The binder covers a surface of shikimate kinase from Chloroflexota that is made of several helices and the loops between them, with exposed hydrophobic side chains lying among charged ones. It is a 65-residue minibinder that meets this surface mainly through its first and third helices. All structures and outcomes described here are computational predictions, and none has been measured.

Target sequence: MWSGVLATNERNIVLTGFMGTGKTTVGRLVAQQIGWQFVDSDDAIVERAGLSIPEIFTQHGEEVFRQIEREVCRSLAVQQAVVIATGGGMLVDAVNRQIMLDSGFVVCLMATPAAIESRLTGAEATNRPLLQHDWIALFNSRQEAYNMIPHQVDTTDKSPDEVAQEIVNLWRNA

Starting binder sequence: MPHYDSFYYDILYLIMEYEMRLNRLLNGEGEEEGLSAEEVEAEIARLRRHIRELEEELERRYGNQ

This is the structural model for those sequences.
């Protein structure tokens, strides 16, 4: 029987953004609200490699990790009706970013540097001056790439449910 | 000032992500993820191990700076 349901307009919803913006939590809520599957790209990397991400870095190095990351990015991009939370620097890479922009509805989740720093100072990070110094450089280095993403949602003073609803509204009105 | 390569920043990013997750679990937020007390304790131990592993790799590769 022909179902009459076509999935041609059900492009993936892709969440990106710096750490501490709630990509995974919000992504699960979005998927739940619209009845779609949820995938975390870091989980897909682990599944493909058979290793944790620290193990990939320490045992195989950056080049192998980037190859797996690129393969996972392309594999996820050809799916439909999936909410994808992207990890690490996947969409900092311009090629990966363009693949996702061409194939899905990409939203960058944001939080202020002050909010992110607050979350770091609540952990043991303040006892590691190297990490504290370099996190600002890391944050700044990624802002140019994230600014290339047209849809941006500030999470600083919002619950995950509020952020998820905002994303669904943006997606339905796109 | 020294130029760190992309690998340095990838390790740094992971350490920071794991520290943020660790902080949420230490503040009791594991229940929102549906984790039992035993699962929370196991995840805390796993995160601490991964952070140490990554910090040792940073020191090994870049510690002469």
């Amino acid at each position: 029987m022909w179902s009459g349901v076509l999935a041609t307009n059900e492009r993936n919803i892709v969440l990106t953004g710096f750490m501490g913006t709630g990509k995974t939590t919000v992504g699960r809520l979005v998927a739940q609200q619209i009845g779609w599957q949820f995938v975390d790209s870091d989980d897909a990397i682990v599944e493909r490699a058979g290793l944790s991400i620290p193990e990939i870095f320490t045992q195989h190095g950056e080049e192998v990790f980037r190859q797996i990351e690129r393969e996972v990015c392309r594999s996820l991009a050809v799916q439909q009706a999936v909410v994808i939370a992207t990890g690490g620097g996947m969409l900092v890479d311009a090629v990966n970013r363009q693949i996702m922009l061409d194939s899905g509805f990409v939203v960058c989740l944001m939080a202020t540097p002050a909010a992110i720093e607050s979350r770091l100072t609540g952990a043991e990070a303040t006892n590691r001056p190297l990490l504290q110094h370099d996190w600002i450089a890391l944050f700044n280095s990624r802002q140019e790439a994230y600014n290339m993403i047209p849809h941006q949602v500030d999470t600083t003073d919002k619950s995950p449910d509020e952020v998820a609803q905002e994303i669904v509204n943006l997606w339905r009105n796109a | 000032m020294p130029h760190y390569d992309s690998f340095y920043y990838d390790i740094l990013y992971l350490i920071m992500e794991y520290e943020m997750r660790l902080n949420r679990l230490l503040n009791g937020e594991g229940e929102e993820e549906g984790l039992s007390a035993e699962e929370v304790e196991a995840e805390i131990a796993r995160l601490r191990r991964h952070i140490r592993e990554l910090e040792e790799e940073l020191e090994r590769r870049y510690g002469n700076q």

Each mutant is compared with the parent sequence, meaning the best design up to that point. Substitutions always refer to the binder.

## Positions 11 and 20

Relative to the parent sequence, I11V with M20F weakens the predicted association. In the first helix, the shorter Val11 loses the contact that isoleucine makes with target Phe57. Binder Met20 lies against target Met19, Gly20, Arg119 and Leu120, whereas Phe20 meets Phe57, Glu62 and Arg66 in a different binding pose. The rigid ring may fit the methionine's site poorly, although neither substitution is tested alone.

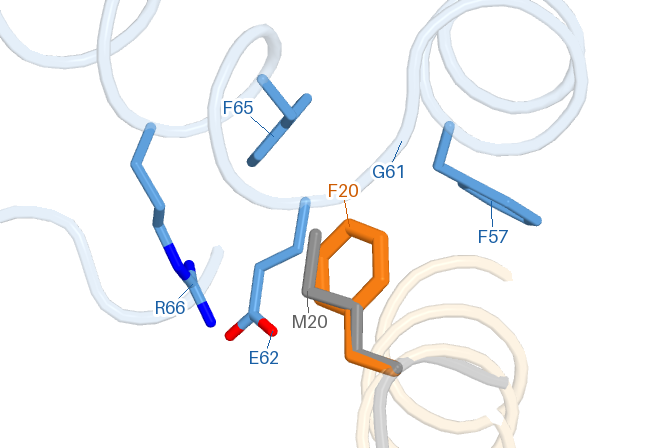
M20F near target Phe57, Glu62 and Arg66, with the old binder superposed on the new pose, the old side chain gray, the new one orange and target residues blue. Throughout, dashed lines are the polar contacts of just the one model drawn; some don't hold up in repeat predictions, and the text doesn't count them.

## Positions 17 and 55

The binder bearing E17R and E55R is predicted to underperform the parent sequence. Arg17 turns an unfavorable approach to target Asp42 into a salt bridge, but the third helix gives up its salt bridge from Glu55 to target Arg128. Binder Ser6 also loses its hydrogen bond to target Glu62. These losses may outweigh the new pairing.

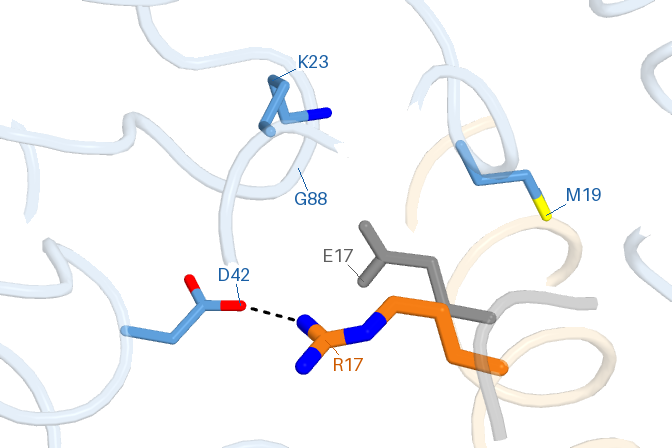
E17R with target Met19, Lys23 and Asp42.

## Positions 11 and 14

I11L with L14I, compared with the parent sequence, is predicted to preserve affinity. Both binder positions still rest on target Phe57, and position 14 still reaches target Ile53. This hydrophobic patch apparently tolerates an exchange of isomers, though the parent is retained.

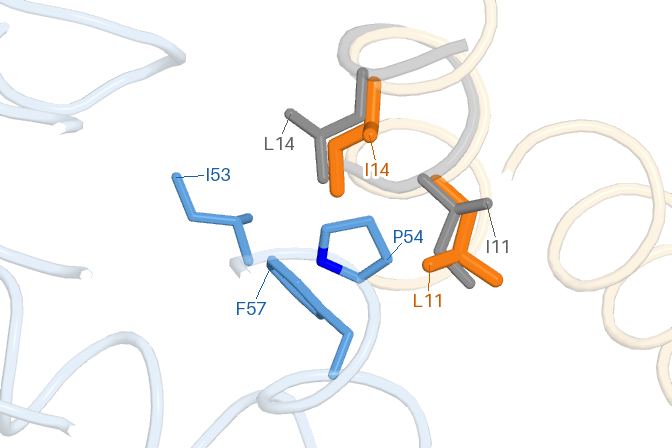
L14I and I11L with target Ile53, Pro54 and Phe57.

## Positions 13, 17 and 19

With Y13F, E17M and E19Q in place, the modelled binder holds the target more loosely. Lacking the hydroxyl, Phe13 loses the hydrogen bond to the target's Met19 backbone, along with contact with Phe18. Met17 only grazes the target, and Gln19 replaces a salt bridge to target Arg128 with a hydrogen bond. Either polar change could contribute.

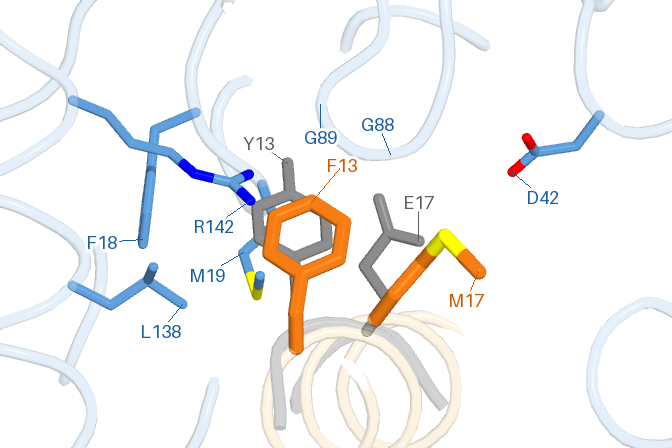
Y13F and E17M with target Phe18, Met19, Asp42 and Arg142.

## Positions 10, 19 and 48

Relative to the parent sequence, D10F, E19R and R48T together weaken the computed association. Phe10 lies against target Ile53, Phe57 and Phe65 but cannot form the aspartate's salt bridges to Arg66 and Arg142. Arg19 brings a like charge toward target Arg128 and hardly engages it, while Thr48 loses a marginal contact with target Glu124. The added hydrophobic packing seems not to repay the lost charge pairs.

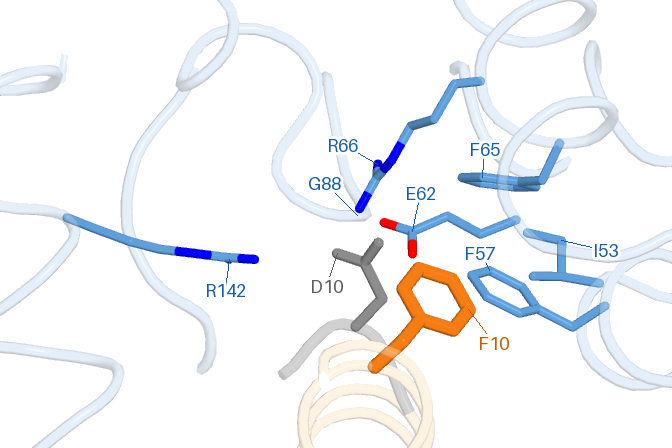
D10F with target Phe57, Phe65, Arg66 and Arg142.

## Positions 19 and 53

The binder bearing E19M and E53Q falls far below the parent sequence in the predictions. It has no reliable pose, so its contacts cannot be read. In the parent, Glu19 pairs with target Arg128, while Glu53 only brushes target Pro54 and Thr58. Removal of the salt bridge is the more obvious suspect, but remains an inference.

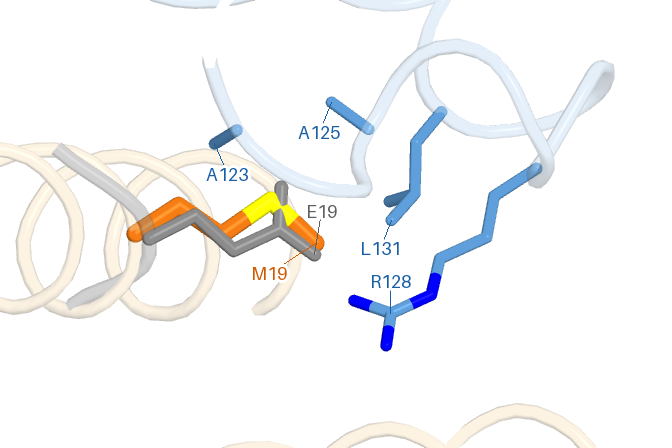
E19M superposed on the earlier pose, with target Ala125, Arg128 and Leu131.

## Position 10

D10T, compared with the parent sequence, is predicted to enhance affinity. Binder Asp10 forms salt bridges with target Arg66 and Arg142, but also sits close to the like-charged Glu62. Threonine keeps the contact with target Phe57 and hydrogen-bonds to Glu62 and Arg66, and the binder's Phe7 backbone gains a hydrogen bond to Glu62. A neutral hydroxyl may suit this mixture of charges better than the short carboxylate. This mutant becomes the parent.

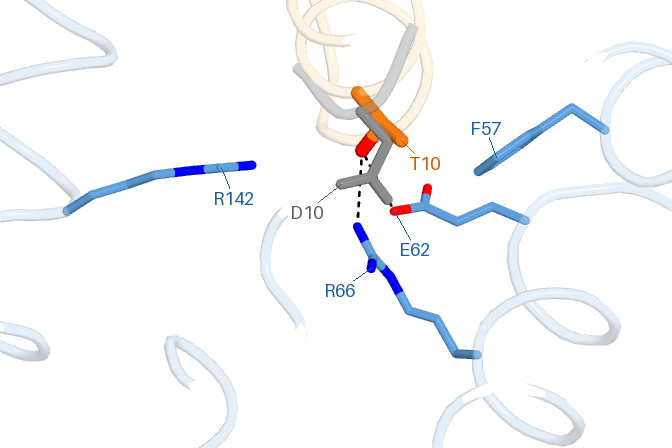
D10T with target Phe57, Glu62, Arg66 and Arg142.

## Position 7

With F7H in place, the binder is expected to bind as before. Histidine keeps the backbone hydrogen bond to target Glu62, although binder positions 7 and 11 both lose contact with target Phe57. The phenyl ring therefore appears dispensable here. The parent is unchanged.

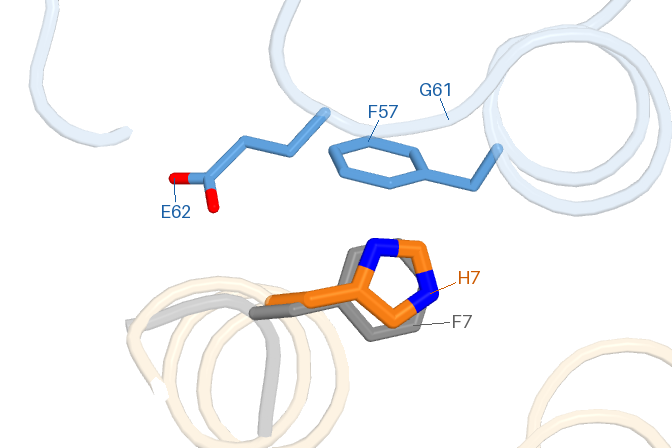
F7H with target Phe57, Gly61 and Glu62.

## Positions 7, 11 and 13

Relative to the parent sequence, F7K, I11Y and Y13L greatly weaken the predicted association, and the binder cannot be placed with confidence. In the parent, Phe7 and Ile11 cover target Phe57, while Tyr13 lies among target Phe18, Met19, Gly88, Leu138 and Arg142. Leucine can supply neither the ring nor its hydrogen bond, but the other substitutions may share the blame.

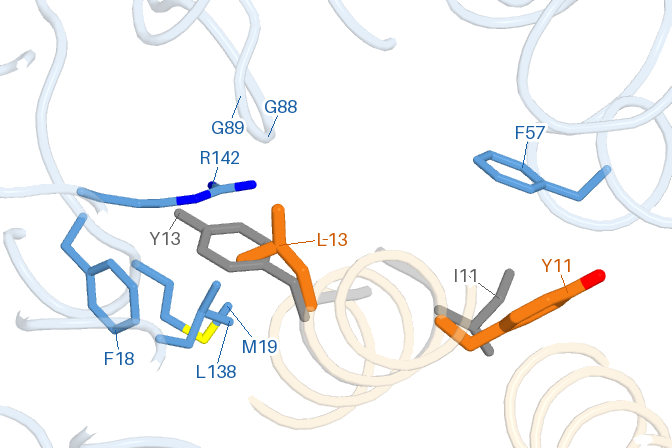
Y13L and I11Y with target Phe18, Met19, Phe57 and Arg142.

## Positions 10 and 12

The binder bearing T10E and L12E is predicted to outperform the parent sequence and replaces it. Glu10 restores salt bridges to target Arg66 and Arg142, despite the nearby Glu62. Position 12 has no stable target contact before or after. Glutamate may reach the arginines more comfortably than aspartate does, but their contacts are alike, and a contribution from L12E cannot be excluded.

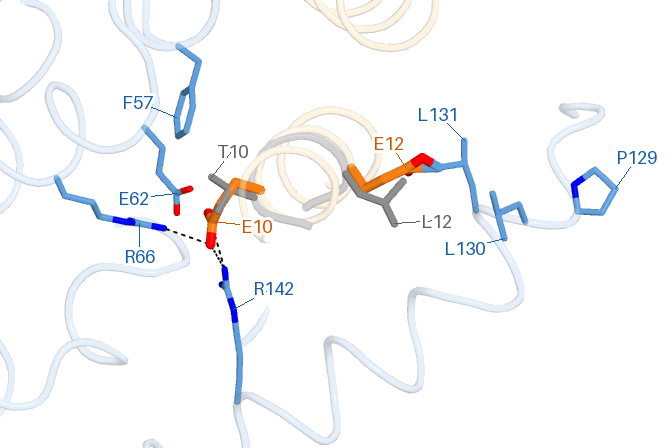
T10E and L12E with target Glu62, Arg66, Leu131 and Arg142.

## Positions 19 and 50

E19Q with H50Q, compared with the parent sequence, is predicted to reduce affinity. Gln19 gains packing against target Leu120 and Ala125, but again exchanges the Arg128 salt bridge for a hydrogen bond. Gln50 touches target Pro54 as histidine does, while binder Glu53 loses a hydrogen bond to target Thr58. The result is consistent with a preference for negative charge at position 19.

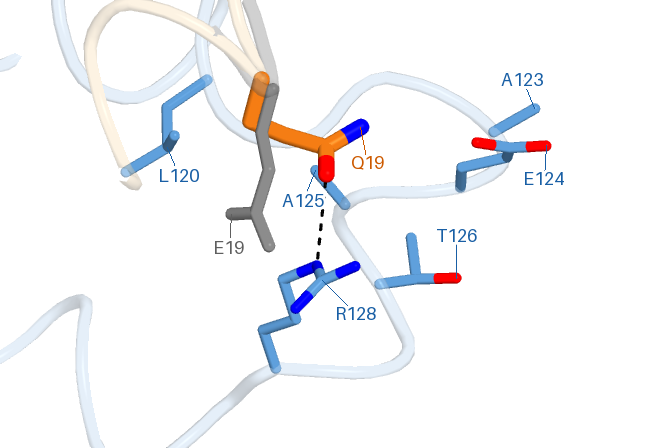
E19Q with target Leu120, Ala125 and Arg128.

## Position 54

With L54Y in place, the modelled binder holds the target far more loosely. Tyrosine still touches target Pro54, but the first helix is disturbed: binder Glu10 loses its salt bridge to target Arg142, Met16 leaves target Trp135, and the Phe7 backbone releases target Glu62. A new salt bridge from binder Glu17 to target Lys23 does not compensate. The ring is probably too bulky for this third-helix site.

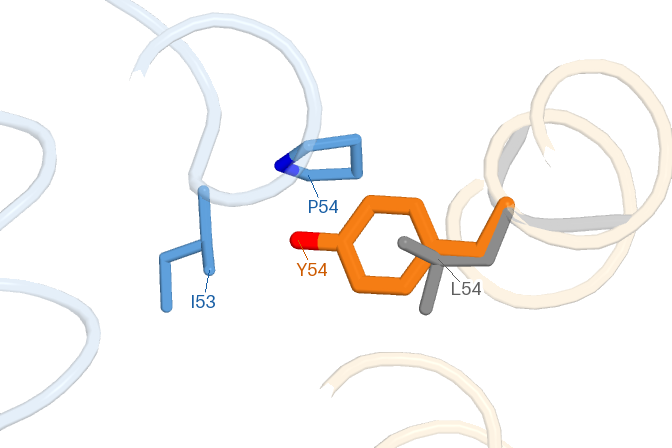
L54Y with target Ile53 and Pro54, the old binder superposed on the new pose.

## Positions 1, 9 and 53

Relative to the parent sequence, M1P, Y9D and E53I together strengthen the predicted association, and all are carried forward. The terminal residue remains marginal, and position 9 moves from target Asp134 to Leu138. Ile53 gives up a hydrogen bond to target Thr58 but offers Pro54 a nonpolar partner. Elsewhere, binder Tyr8 gains hydrogen bonds to the target backbone at Leu130 and Gln132, as does Glu12 at Gln132. This hold on the loop may explain the gain, which cannot be assigned to one substitution.

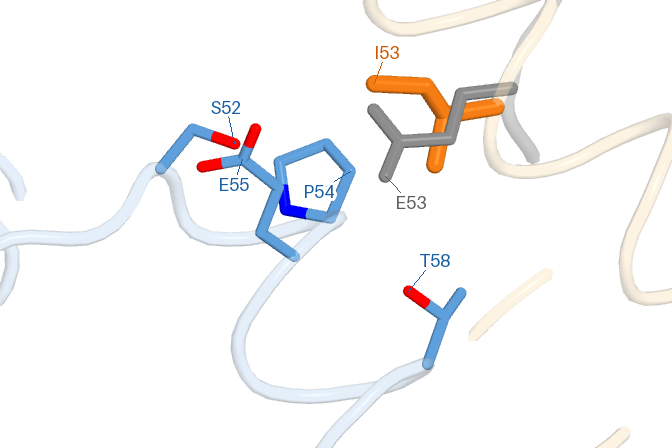
E53I with target Ser52, Pro54, Glu55 and Thr58.

## Positions 22 and 59

The binder bearing L22N and E59F is predicted to underperform the parent sequence by a wide margin. Asn22 loses a slight contact with target Glu124, and Phe59, although hydrophobic, does not keep the glutamate's contact with target Leu130. The pose shifts, and binder Glu12 releases the target's Gln132 backbone. The damage may thus be largely indirect.

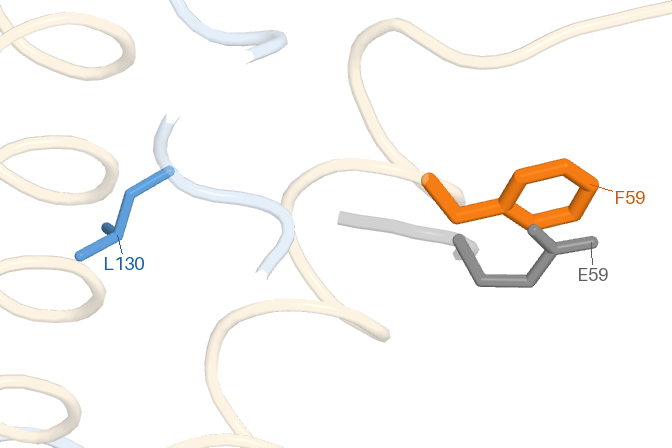
E59F with target Leu130.

## Positions 7, 17 and 33

F7M, E17L and E33W, compared with the parent sequence, are predicted to reduce affinity. Met7 and Leu17 keep their contacts with target Phe57 and Met19, respectively, while Trp33 in the second helix loses a faint contact with target Thr25. These modest local changes explain little, but binder Tyr8 also loses its bond to the target's Gln132 backbone, and Ile11 leaves Phe57.

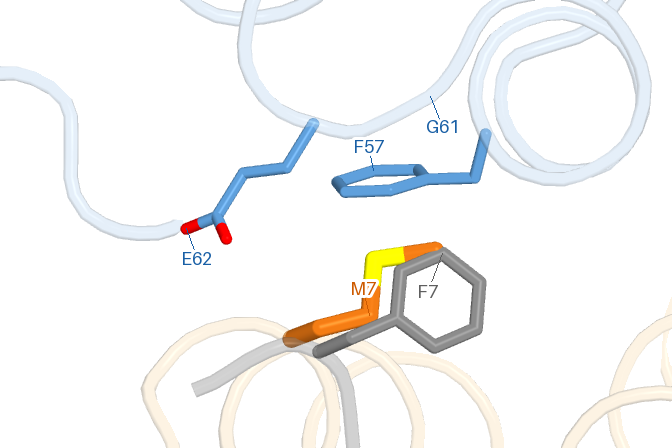
F7M with target Phe57, Gly61 and Glu62.

## Positions 9, 22 and 54

With D9N, L22A and L54N in place, the binder is expected to bind far more loosely, and no dependable pose emerges. In the parent, Asp9 touches target Leu138, Leu22 grazes target Glu124, and Leu54 rests on target Pro54. Replacing the leucines removes hydrophobic surface that may support both the interface and the binder's fold, though the cause is unresolved.

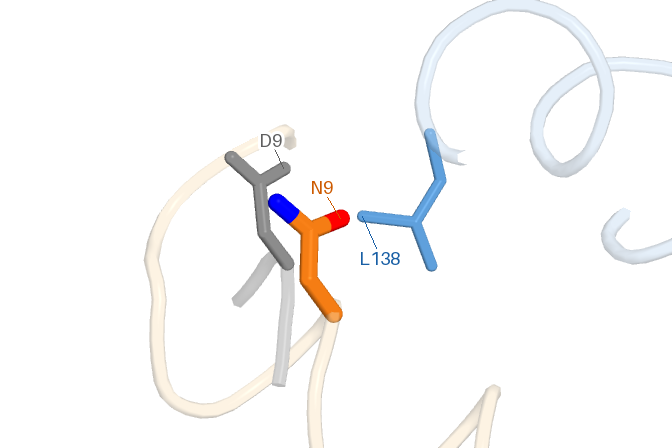
D9N with target Leu138.

## Positions 18, 50 and 53

Relative to the parent sequence, Y18E, H50L and I53E greatly weaken the computed association. All three original side chains lie against target Pro54, but afterward only Leu50 does. Carboxylates are poor partners for a proline ring, although Glu53 touches it in an earlier parent. Binder Tyr8 and Glu12 also lose hydrogen bonds to the target's Leu130–Gln132 loop.

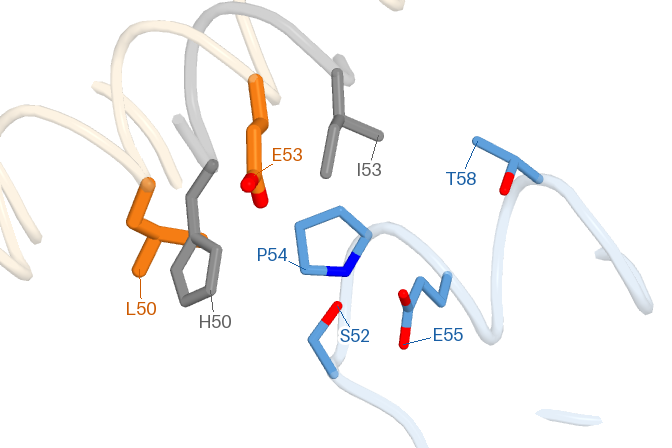
H50L and I53E with target Ser52, Pro54 and Thr58.

## Positions 1 and 51

The binder bearing P1N and I51W is predicted to underperform the parent sequence. Asn1 loses a marginal contact with target Gln132. Where isoleucine only skims target Arg128, Trp51 presses against it and Thr126, and binder Glu12 gains a salt bridge to Arg128. However, binder Tyr8 releases the loop backbone and Phe7 loses its bond to target Glu62, suggesting that the added bulk displaces more useful contacts.

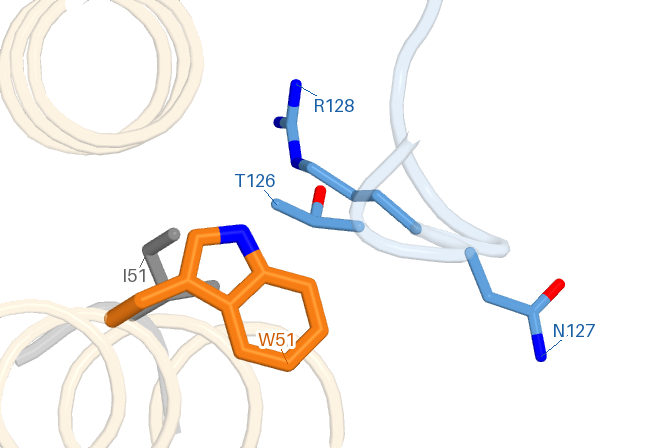
I51W with target Thr126, Asn127 and Arg128.

## Positions 6 and 58

S6D with L58M, compared with the parent sequence, is predicted to reduce affinity sharply. Binder Ser6 hydrogen-bonds to target Glu62, whereas aspartate presents a like charge and scarcely touches it. Met58 loses the leucine's contact with target Leu131, and binder Tyr8 and Glu12 again lose bonds to the loop backbone. Either substitution could be responsible.

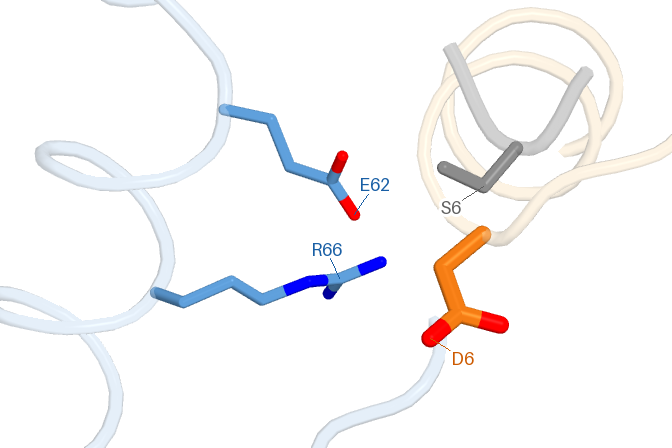
S6D with target Glu62 and Arg66.

## What the target favors

The best design overall arises from the M1P, Y9D and E53I mutant and also carries Glu10 and Glu12. It is predicted to bind far better than the starting binder, with a confidently modelled interface.

Final binder sequence: PPHYDSFYDEIEYLIMEYEMRLNRLLNGEGEEEGLSAEEVEAEIARLRRHIRILEEELERRYGNQ

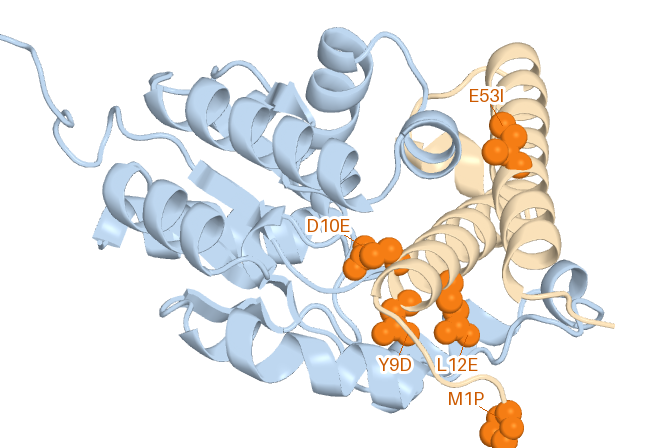
The final complex, with the target pale blue, the binder pale orange and side chains that differ from the start shown as orange spheres.

The predictions favor a first helix that matches both the hydrophobic and the charged parts of this surface, although most evidence comes from combined substitutions. Leucine or isoleucine at binder positions 11 and 14 covers target Phe57, while position 7 tolerates histidine. Tyr13, Met16 and Met20 surround target Met19, with the tyrosine also bonding to its backbone. Binder Ser6 supplies a hydrogen bond to target Glu62. Position 10 does best with glutamate, in the company of Glu12, facing target Arg66 and Arg142, and threonine is also preferred to aspartate. Acidic side chains at binder positions 19 and 55 pair with target Arg128.

Around target Pro54, the favored arrangement is binder Tyr18, His50, Ile53 and Leu54. The target's Leu130–His133 loop is held by backbone hydrogen bonds from binder Tyr8 and Glu12, supported by packing from Leu58 and Glu59. The predictions argue against tyrosine at binder position 54 and, less directly, against large rings at 20, 51 and 59, acids at 6 and 18, removal of the charge at 19 or 55, and any new contact gained at the expense of the hydrogen bonds to that loop.